# Mutating a helical minibinder against an ArsR-family regulator

The target was an ArsR-family transcriptional regulator from Euryarchaeota, possibly a single domain of the full protein.

Target sequence: MELKKLMENRLLGNPIRLAIMLYLLTRRRVLFKDLQNVLEITPGNLDSHLKSLEEYNYIKRGKILADRPRTAIEITENGVQELVRYMEMLKETLGMSTKI

The site was mostly helical, with many nonpolar side chains and a few charged ones. The binder was an 87-residue minibinder.

Starting binder sequence: MLSKKEAEKKLKSGKKAMNQYAKLLAKIFGIKEDSKDFQKAVKEAEKEVEKLVKKHPGFSEKDVEAGAGLIGVYKMLEVARKAIRRQ

The predicted pose of the binder on its target:
């Protein structure tokens, strides 16, 4: 029952979006292309996931100047808080290792 | 009989989804798929998927795949946390 509630979370109940957020949590800022390559999904599919996350302010997009202007993806402070909260609920629901 | 076959199909689909997401997270965290840590985590995740299917006979195949995916993600996160803790 509680696992089903976590699965129904609009944003993080999707394993691809959860993976995106976990990747961003471990890296401060990533290029769109790097994220696409890691996930091995189409640019359109990735863009759709990022739009959903951006709409709720879990991530933000910007451009950085390297050899060319490139799209960079960064997790927001709100995104960190919500991701950590979700992961703690998932840990509790799956009956994990910190039982006393 | 059809219920048993449907449960088998859901289990197979769930294990496949779990494995796909475990591999994705392993790639993200730099965990090798042939490592003992990865293989142990996948075996544990498979047992959790079996429990998921047994505990929720009303889940659709899509529900099982989503839940199994989250299990795979979580198990790889556990592997990664152990590695990070030893920095």
């Amino acid at each position: 029952m509680e696992l089903k509630k976590l699965m129904e979370n609009r944003l993080l109940g999707n394993p691809i979006r959860l993976a995106i957020m976990l990747y961003l949590l471990t890296r401060r800022r990533v290029l769109f292309k790097d994220l696409q390559n890691v996930l091995e999904i189409t640019p359109g599919n990735l863009d759709s996931h990022l739009k959903s996350l951006e709409e709720y302010n879990y991530i933000k997009r910007g451009k950085i100047l390297a050899d060319r202007p490139r799209t960079a993806i960064e997790i927001t402070e709100n995104g960190v808080q919500e991701l950590v909260r979700y992961m703690e609920m998932l840990k509790e629901t799956l009956g994990m290792s910190t039982k006393i | 009989m059809l219920s048993k076959k449907e449960a088998e199909k859901k289990l197979k689909s769930g294990k496949k989804a779990m494995n796909q997401y475990a591999k994705l997270l392993a790639k993200i965290f730099g965990i090798k798929e042939d490592s003992k840590d990865f293989q142990k985590a996948v075996k544990e995740a498979e047992k959790e998927v079996e429990k998921l299917v047994k505990k929720h006979p009303g889940f659709s195949e899509k529900d099982v795949e989503a839940g199994a995916g989250l299990i795979g993600v979580y198990k790889m996160l556990e592997v990664a946390r152990k590695a990070i803790r030893r920095q």

All structures and outcomes described here were computed by a structure prediction model, and no binding was measured.

In the starting complex, binder helix 1 lay against target P15, I16, A19, Y23, T26, V38 and L39, and its K27 formed a salt bridge with target E40. Binder F59, in a loop, met target K4 and M7, while helix 3 covered target M7, L18, L90, K91 and L94.

Each mutant was made from, and compared with, the best design so far, called the parent sequence. Residues below belong to the binder unless marked as the target's.

## The nonpolar faces of helices 3 and 1

L70A+I71V was far inferior to the parent sequence by the score. On helix 3, L70 had rested on target M7 and I71 on target L94. The mutant could not be placed reliably, so its contacts were unknown. Shortening both side chains probably removed useful nonpolar surface, although their effects could not be separated.

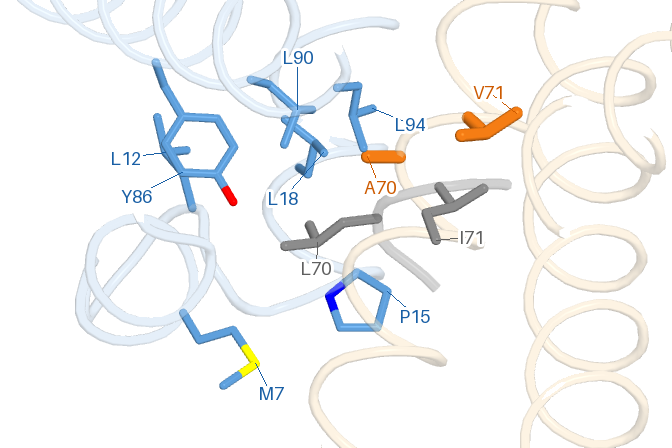
L70A+I71V near target M7, L18, L90 and L94, with old side chains in gray, new ones in orange and target residues in blue. These views use one predicted model apiece and draw its polar contacts as dashes; the text counts only contacts that most of the models share.

L70R+L77F was predicted to weaken binding greatly. R70 gave up leucine's contact with target M7 to lie against target G13 and hydrogen-bond to its backbone. Farther along helix 3, F77 met target L22 and M87, where leucine had only grazed the latter, and F59 lost target K4. A charge in nonpolar surroundings at position 70 was a plausible cause, but was not tested alone.

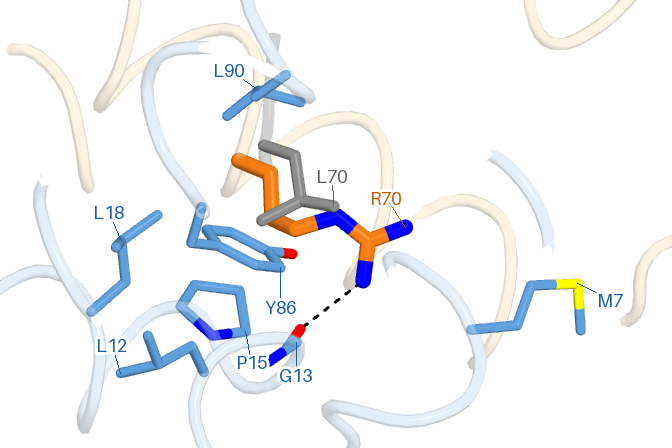
L70R beside target M7, L12, G13 and P15.

L25W was expected to hurt severely. L25, on helix 1, had sat against target A19, and with tryptophan there the model found no dependable binding arrangement. The indole ring may have been too bulky for the space between the helices.

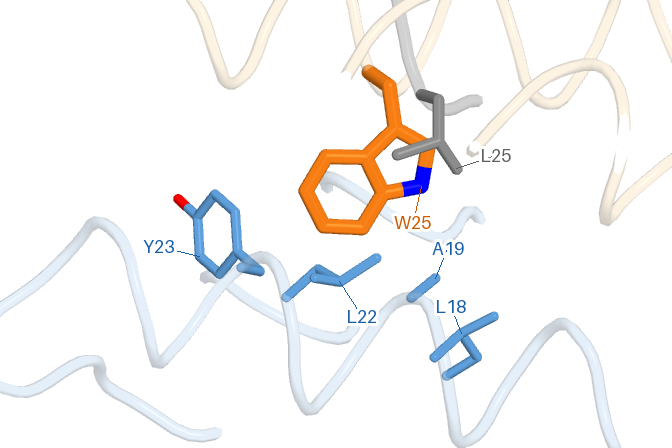
L25W with target L18, A19, L22 and Y23.

## Around target M7 and P15

F59W+G67A was superior by the score and became the parent sequence. W59 kept the loop's contacts with target K4 and M7. On helix 3, A67 settled against target L3 and M7, whereas glycine had hardly reached M7. D63 also gained a salt bridge to target K4, and K27 a contact with target V38. The larger ring, the added methyl group or alanine's preference for helices could each have contributed.

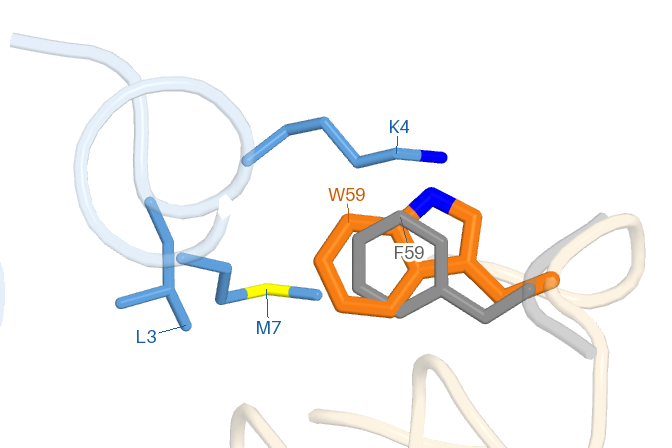
F59W next to target L3, K4 and M7.

For K51W+A66F, the prediction was much weaker binding. K51, on helix 2, had brushed target S97, but W51 made no lasting target contact, and E48 lost its hydrogen bond to that serine. F66 pressed on target M7, which alanine had only skimmed. That added packing did not rescue the pair, and either mutation could have been responsible.

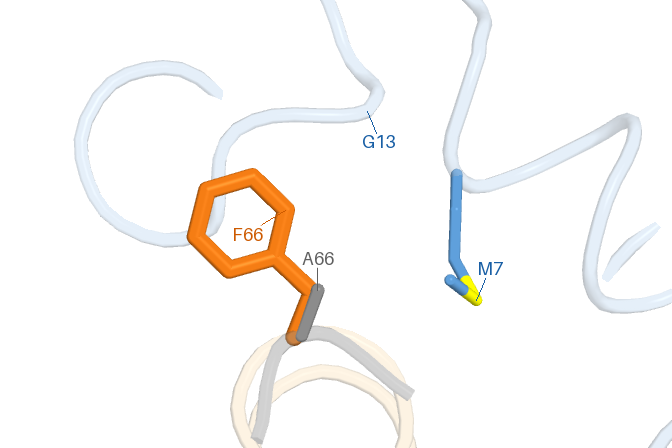
A66F alongside target M7 and G13.

G69M+K75V was predicted to strengthen binding, and both helix 3 mutations were carried forward. M69 reached target P15 from a position with no steady contact before. V75 exchanged lysine's marginal contact with target T98 for packing against target I100. Elsewhere, Y21 gained a hydrogen bond to the backbone of target P15 and F29 reached target L22, although V73 left target L18, among other shifts. Both new side chains covered nonpolar target surface, a likely source of the gain.

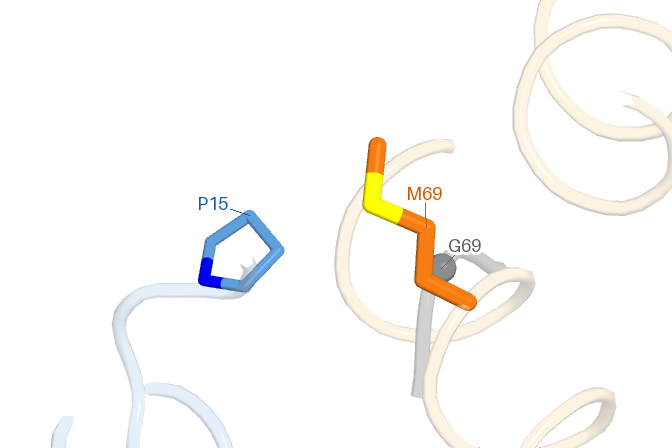
G69M and target P15.

Y21I+L70M was inferior by the score. On helix 1, Y21 had lain against target P15 and hydrogen-bonded to its backbone, while I21 scarcely reached it. L70 had contacted target L3, L6, M7 and Y86, but M70 turned toward target G13, P15 and L18. Either the loss of the tyrosine or the redirected packing could have explained the result.

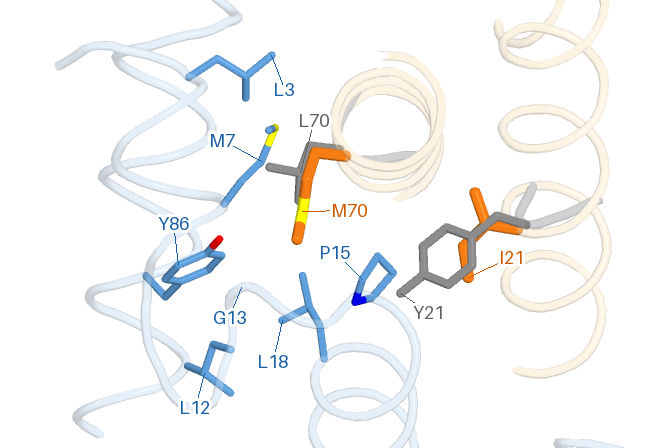
Y21I+L70M among target L3, M7, G13, P15, L18 and Y86.

## Along the target helix from P15 to L22

L25F was expected to hurt. Leucine in this parent sequence only grazed target L22, whereas phenylalanine engaged target L18, A19 and L22. However, F29 lost target L22 and T26, and Y21 lost its hydrogen bond. The ring seemed to gain contacts at its neighbors' expense, consistent with the limited room suggested by L25W.

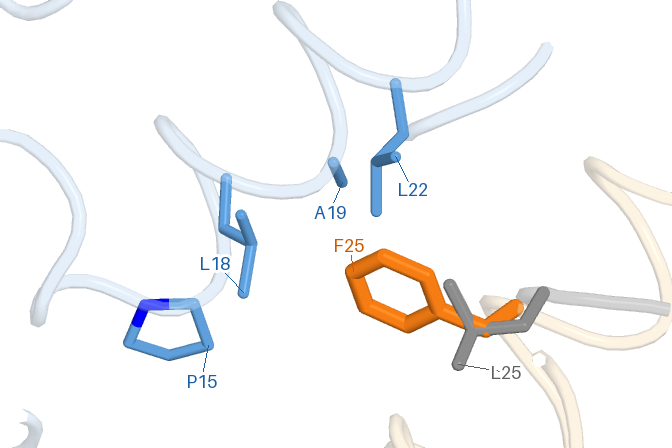
L25F with target P15, L18, A19 and L22.

Weaker binding was predicted for Y21L. Like isoleucine before it, leucine made only faint contact with target P15 and had no hydroxyl to offer its backbone. I28 also shifted from target A19 to V38. This single mutation suggested that tyrosine's reach or ring shape suited the site better than a shorter aliphatic side chain.

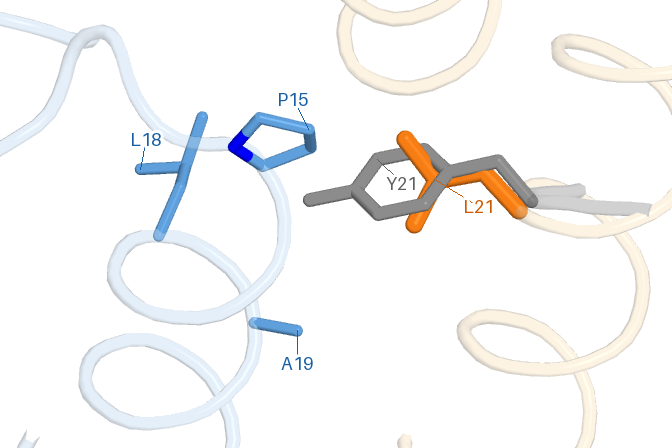
Y21L near target P15, L18 and A19.

L77Y was expected to help, and it joined the parent sequence. Y77 kept leucine's contact with target M87 and added target L22, so the ring spanned two target helices, which probably explained the gain. L25 also closed on target L22, and E44 met target K99. Y21 gained target I16 but lost its hydrogen bond, implying that this bond was dispensable.

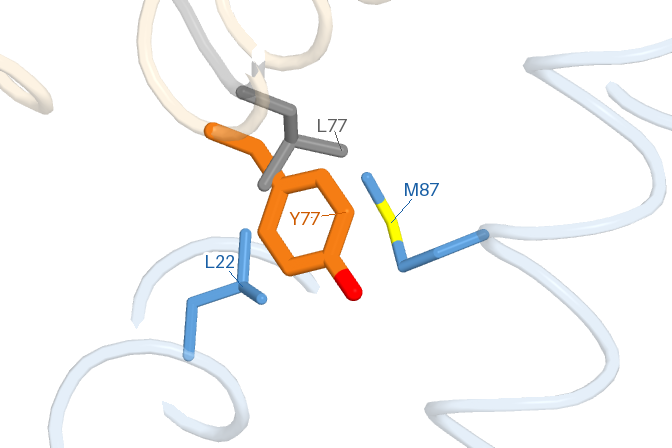
L77Y with target L22 and M87.

## The target's C-terminal end and the helix 1 edge

K82D was inferior to the parent sequence by the score. Late in helix 3, K82 had hydrogen-bonded to the backbone of target S97 and lain along target I100. D82 retained only a slight touch on the latter. Aspartate is short and cannot donate a side-chain hydrogen bond to a carbonyl, which likely made it a poor substitute.

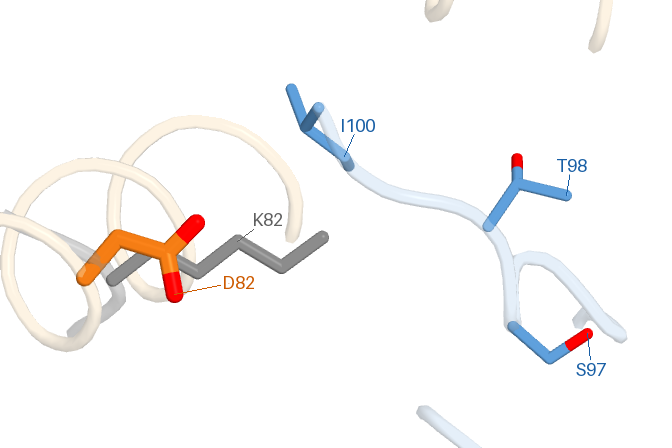
K82D beside target S97, T98 and I100.

I28V+G58E left predicted binding about the same and was not kept. On helix 1, I28 had contacted target A19, Y23 and V38, of which valine held only Y23. K27 also lost a hydrogen bond to the backbone of target V38. Loop position 58 had no stable target contact in either form. This edge appeared to tolerate some trimming.

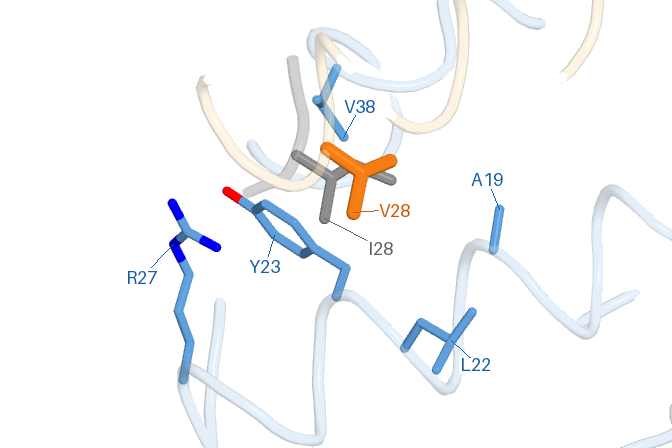
I28V among target A19, Y23, R27 and V38.

## Helix 3 and its flanks

D63L+Y74W was predicted to weaken binding sharply. D63 had paired with target K4 and touched target M7, while Y74 had lain across target L90, K91 and L94. No trustworthy complex emerged for the mutant. Removing the salt bridge, crowding the aromatic site or both may have been responsible.

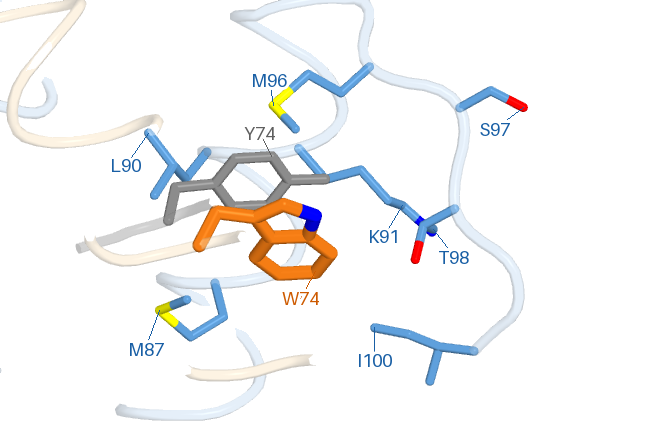
Y74W near target M87, L90, K91 and M96.

By the score, V73E was far inferior. Both valine and glutamate contacted target L18, so the partner stayed the same while the chemistry changed. Taking a carboxylate out of water and setting it against leucine was probably costly. Farther away, K27 lost its hydrogen bond to target V38.

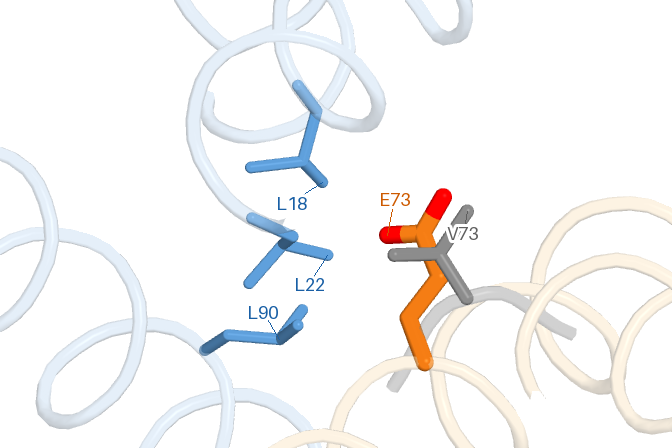
V73E with target L18, L22 and L90.

E78D was expected to hurt. E78 had rested against target S97 and I100, but aspartate only brushed target S97 and K99, and V75 lost target I100 as well. Since the charge was unchanged, the missing methylene group pointed to a need for reach.

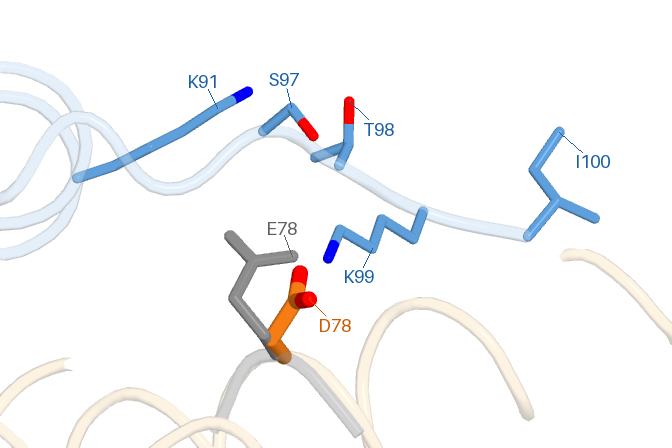
E78D near target S97, T98, K99 and I100.

A66K was about level with the parent sequence by the score and was not retained. Lysine turned alanine's glancing contact with target M7 into packing and a hydrogen bond to its backbone, while A67 lost target L3. The gains may have been offset by that loss or by the cost of ordering a flexible side chain.

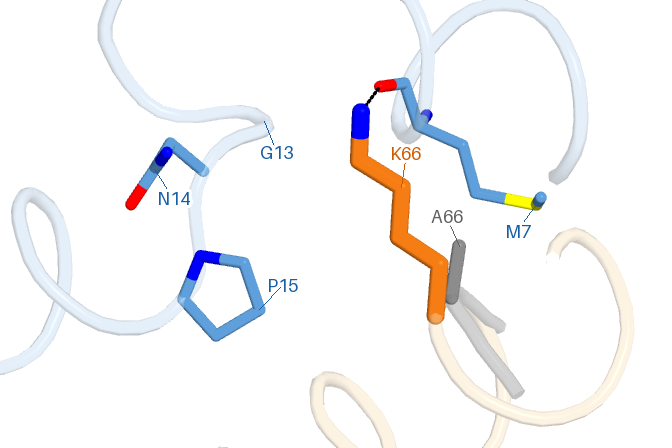
A66K beside target M7, G13, N14 and P15.

## Helices 1 and 2, and the patch around target K91

A large loss of binding was predicted for L25A+E48W. A25 no longer reached target L22 or any other steady partner. On helix 2, W48 met target L94, whereas glutamate had met target M96. K27 lost its hydrogen bond and E44 left target K99. A gap at position 25 and excess bulk at position 48 were both possible causes.

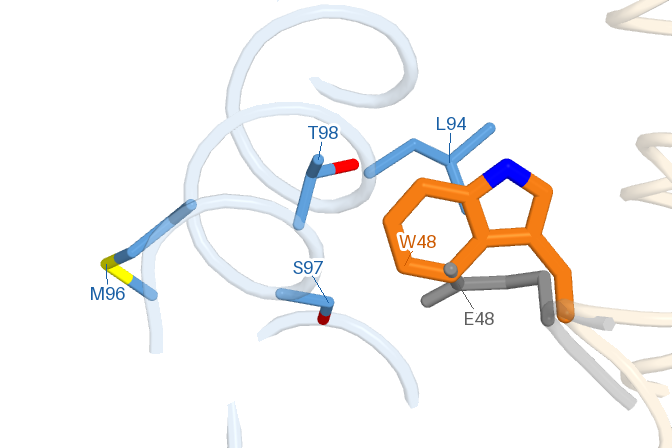
E48W with target L94, M96, S97 and T98.

I28V+R81L was expected to make little difference, and the parent sequence stayed. V28 again kept target Y23 while losing target A19 and V38, and this time its backbone hydrogen-bonded to target R27. L81 removed a positive charge near target K91 but made no lasting contact itself. R85 then lay near that lysine, so one repulsion may simply have replaced another.

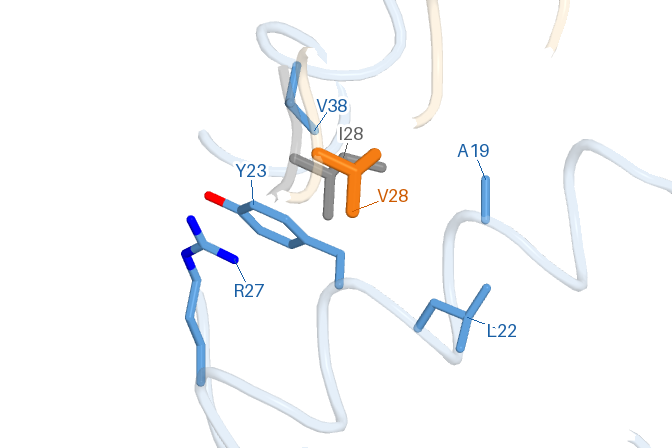
I28V near target A19, L22, Y23, R27 and V38.

Y74A was predicted to weaken binding. The tyrosine on helix 3 had covered target L90, K91 and L94, while alanine contacted target L90 and M96. On helix 1, Y21 regained its hydrogen bond but lost target I16, and L25 lost target L22. A methyl group apparently could not replace the ring's broad surface.

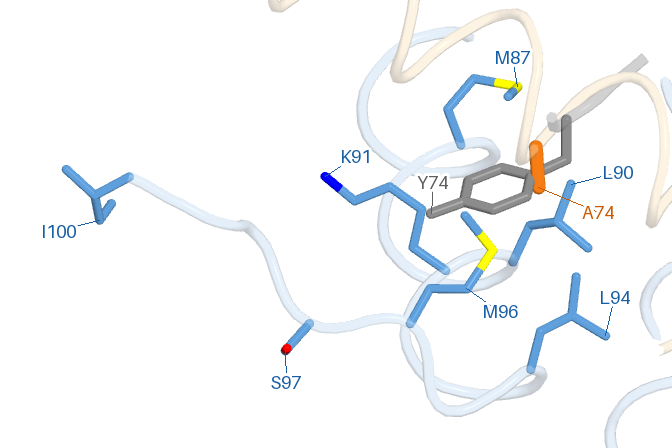
Y74A among target L90, K91, L94 and M96.

## The whole interface

The best design carried F59W+G67A+G69M+K75V+L77Y. It was far superior to the starting design by the score, and its interface was modelled with confidence.

Final binder sequence: MLSKKEAEKKLKSGKKAMNQYAKLLAKIFGIKEDSKDFQKAVKEAEKEVEKLVKKHPGWSEKDVEAAAMLIGVYVMYEVARKAIRRQ

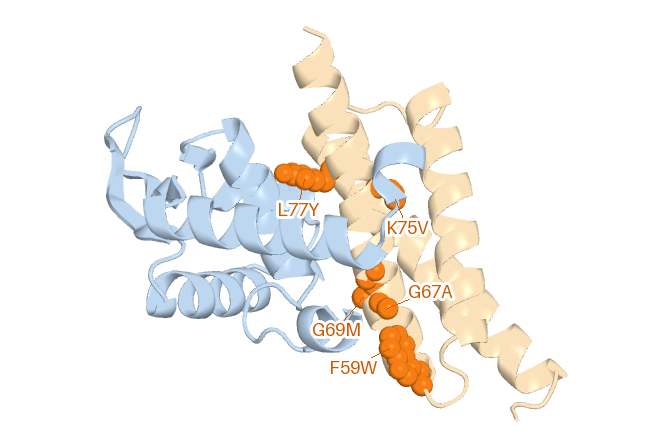
The final complex, with the target in pale blue, the binder in pale orange and side chains that differ from the start as orange spheres.

The predictions favored a broad nonpolar face on helix 3: L70 against target M7 and L90, I71 against target L94, V73 against target L18, and tyrosines at 74 and 77 covering target L90, K91, L94, L22 and M87. W59 with A67 near target M7, and M69 with V75 at target P15 and I100, extended this face, although each pair was only tested together.

On helix 1, they favored tyrosine at 21 against target P15 and a medium-sized leucine at 25. Near the target's C-terminus, the long side chains of E78 and K82 were preferred to aspartate. The best design also held salt bridges from K27 to target E40 and from D63 to target K4, neither tested alone. Valine at 28, glutamate at 58, lysine at 66 and leucine at 81 were tolerated in the mutants tried.

The predictions argued against charge on the nonpolar face at 73 and probably 70, aromatic bulk at 25, and shorter side chains at 21, 74, 78 and 82. They tended to favor added nonpolar packing that fitted the available space and left the main contacts in place.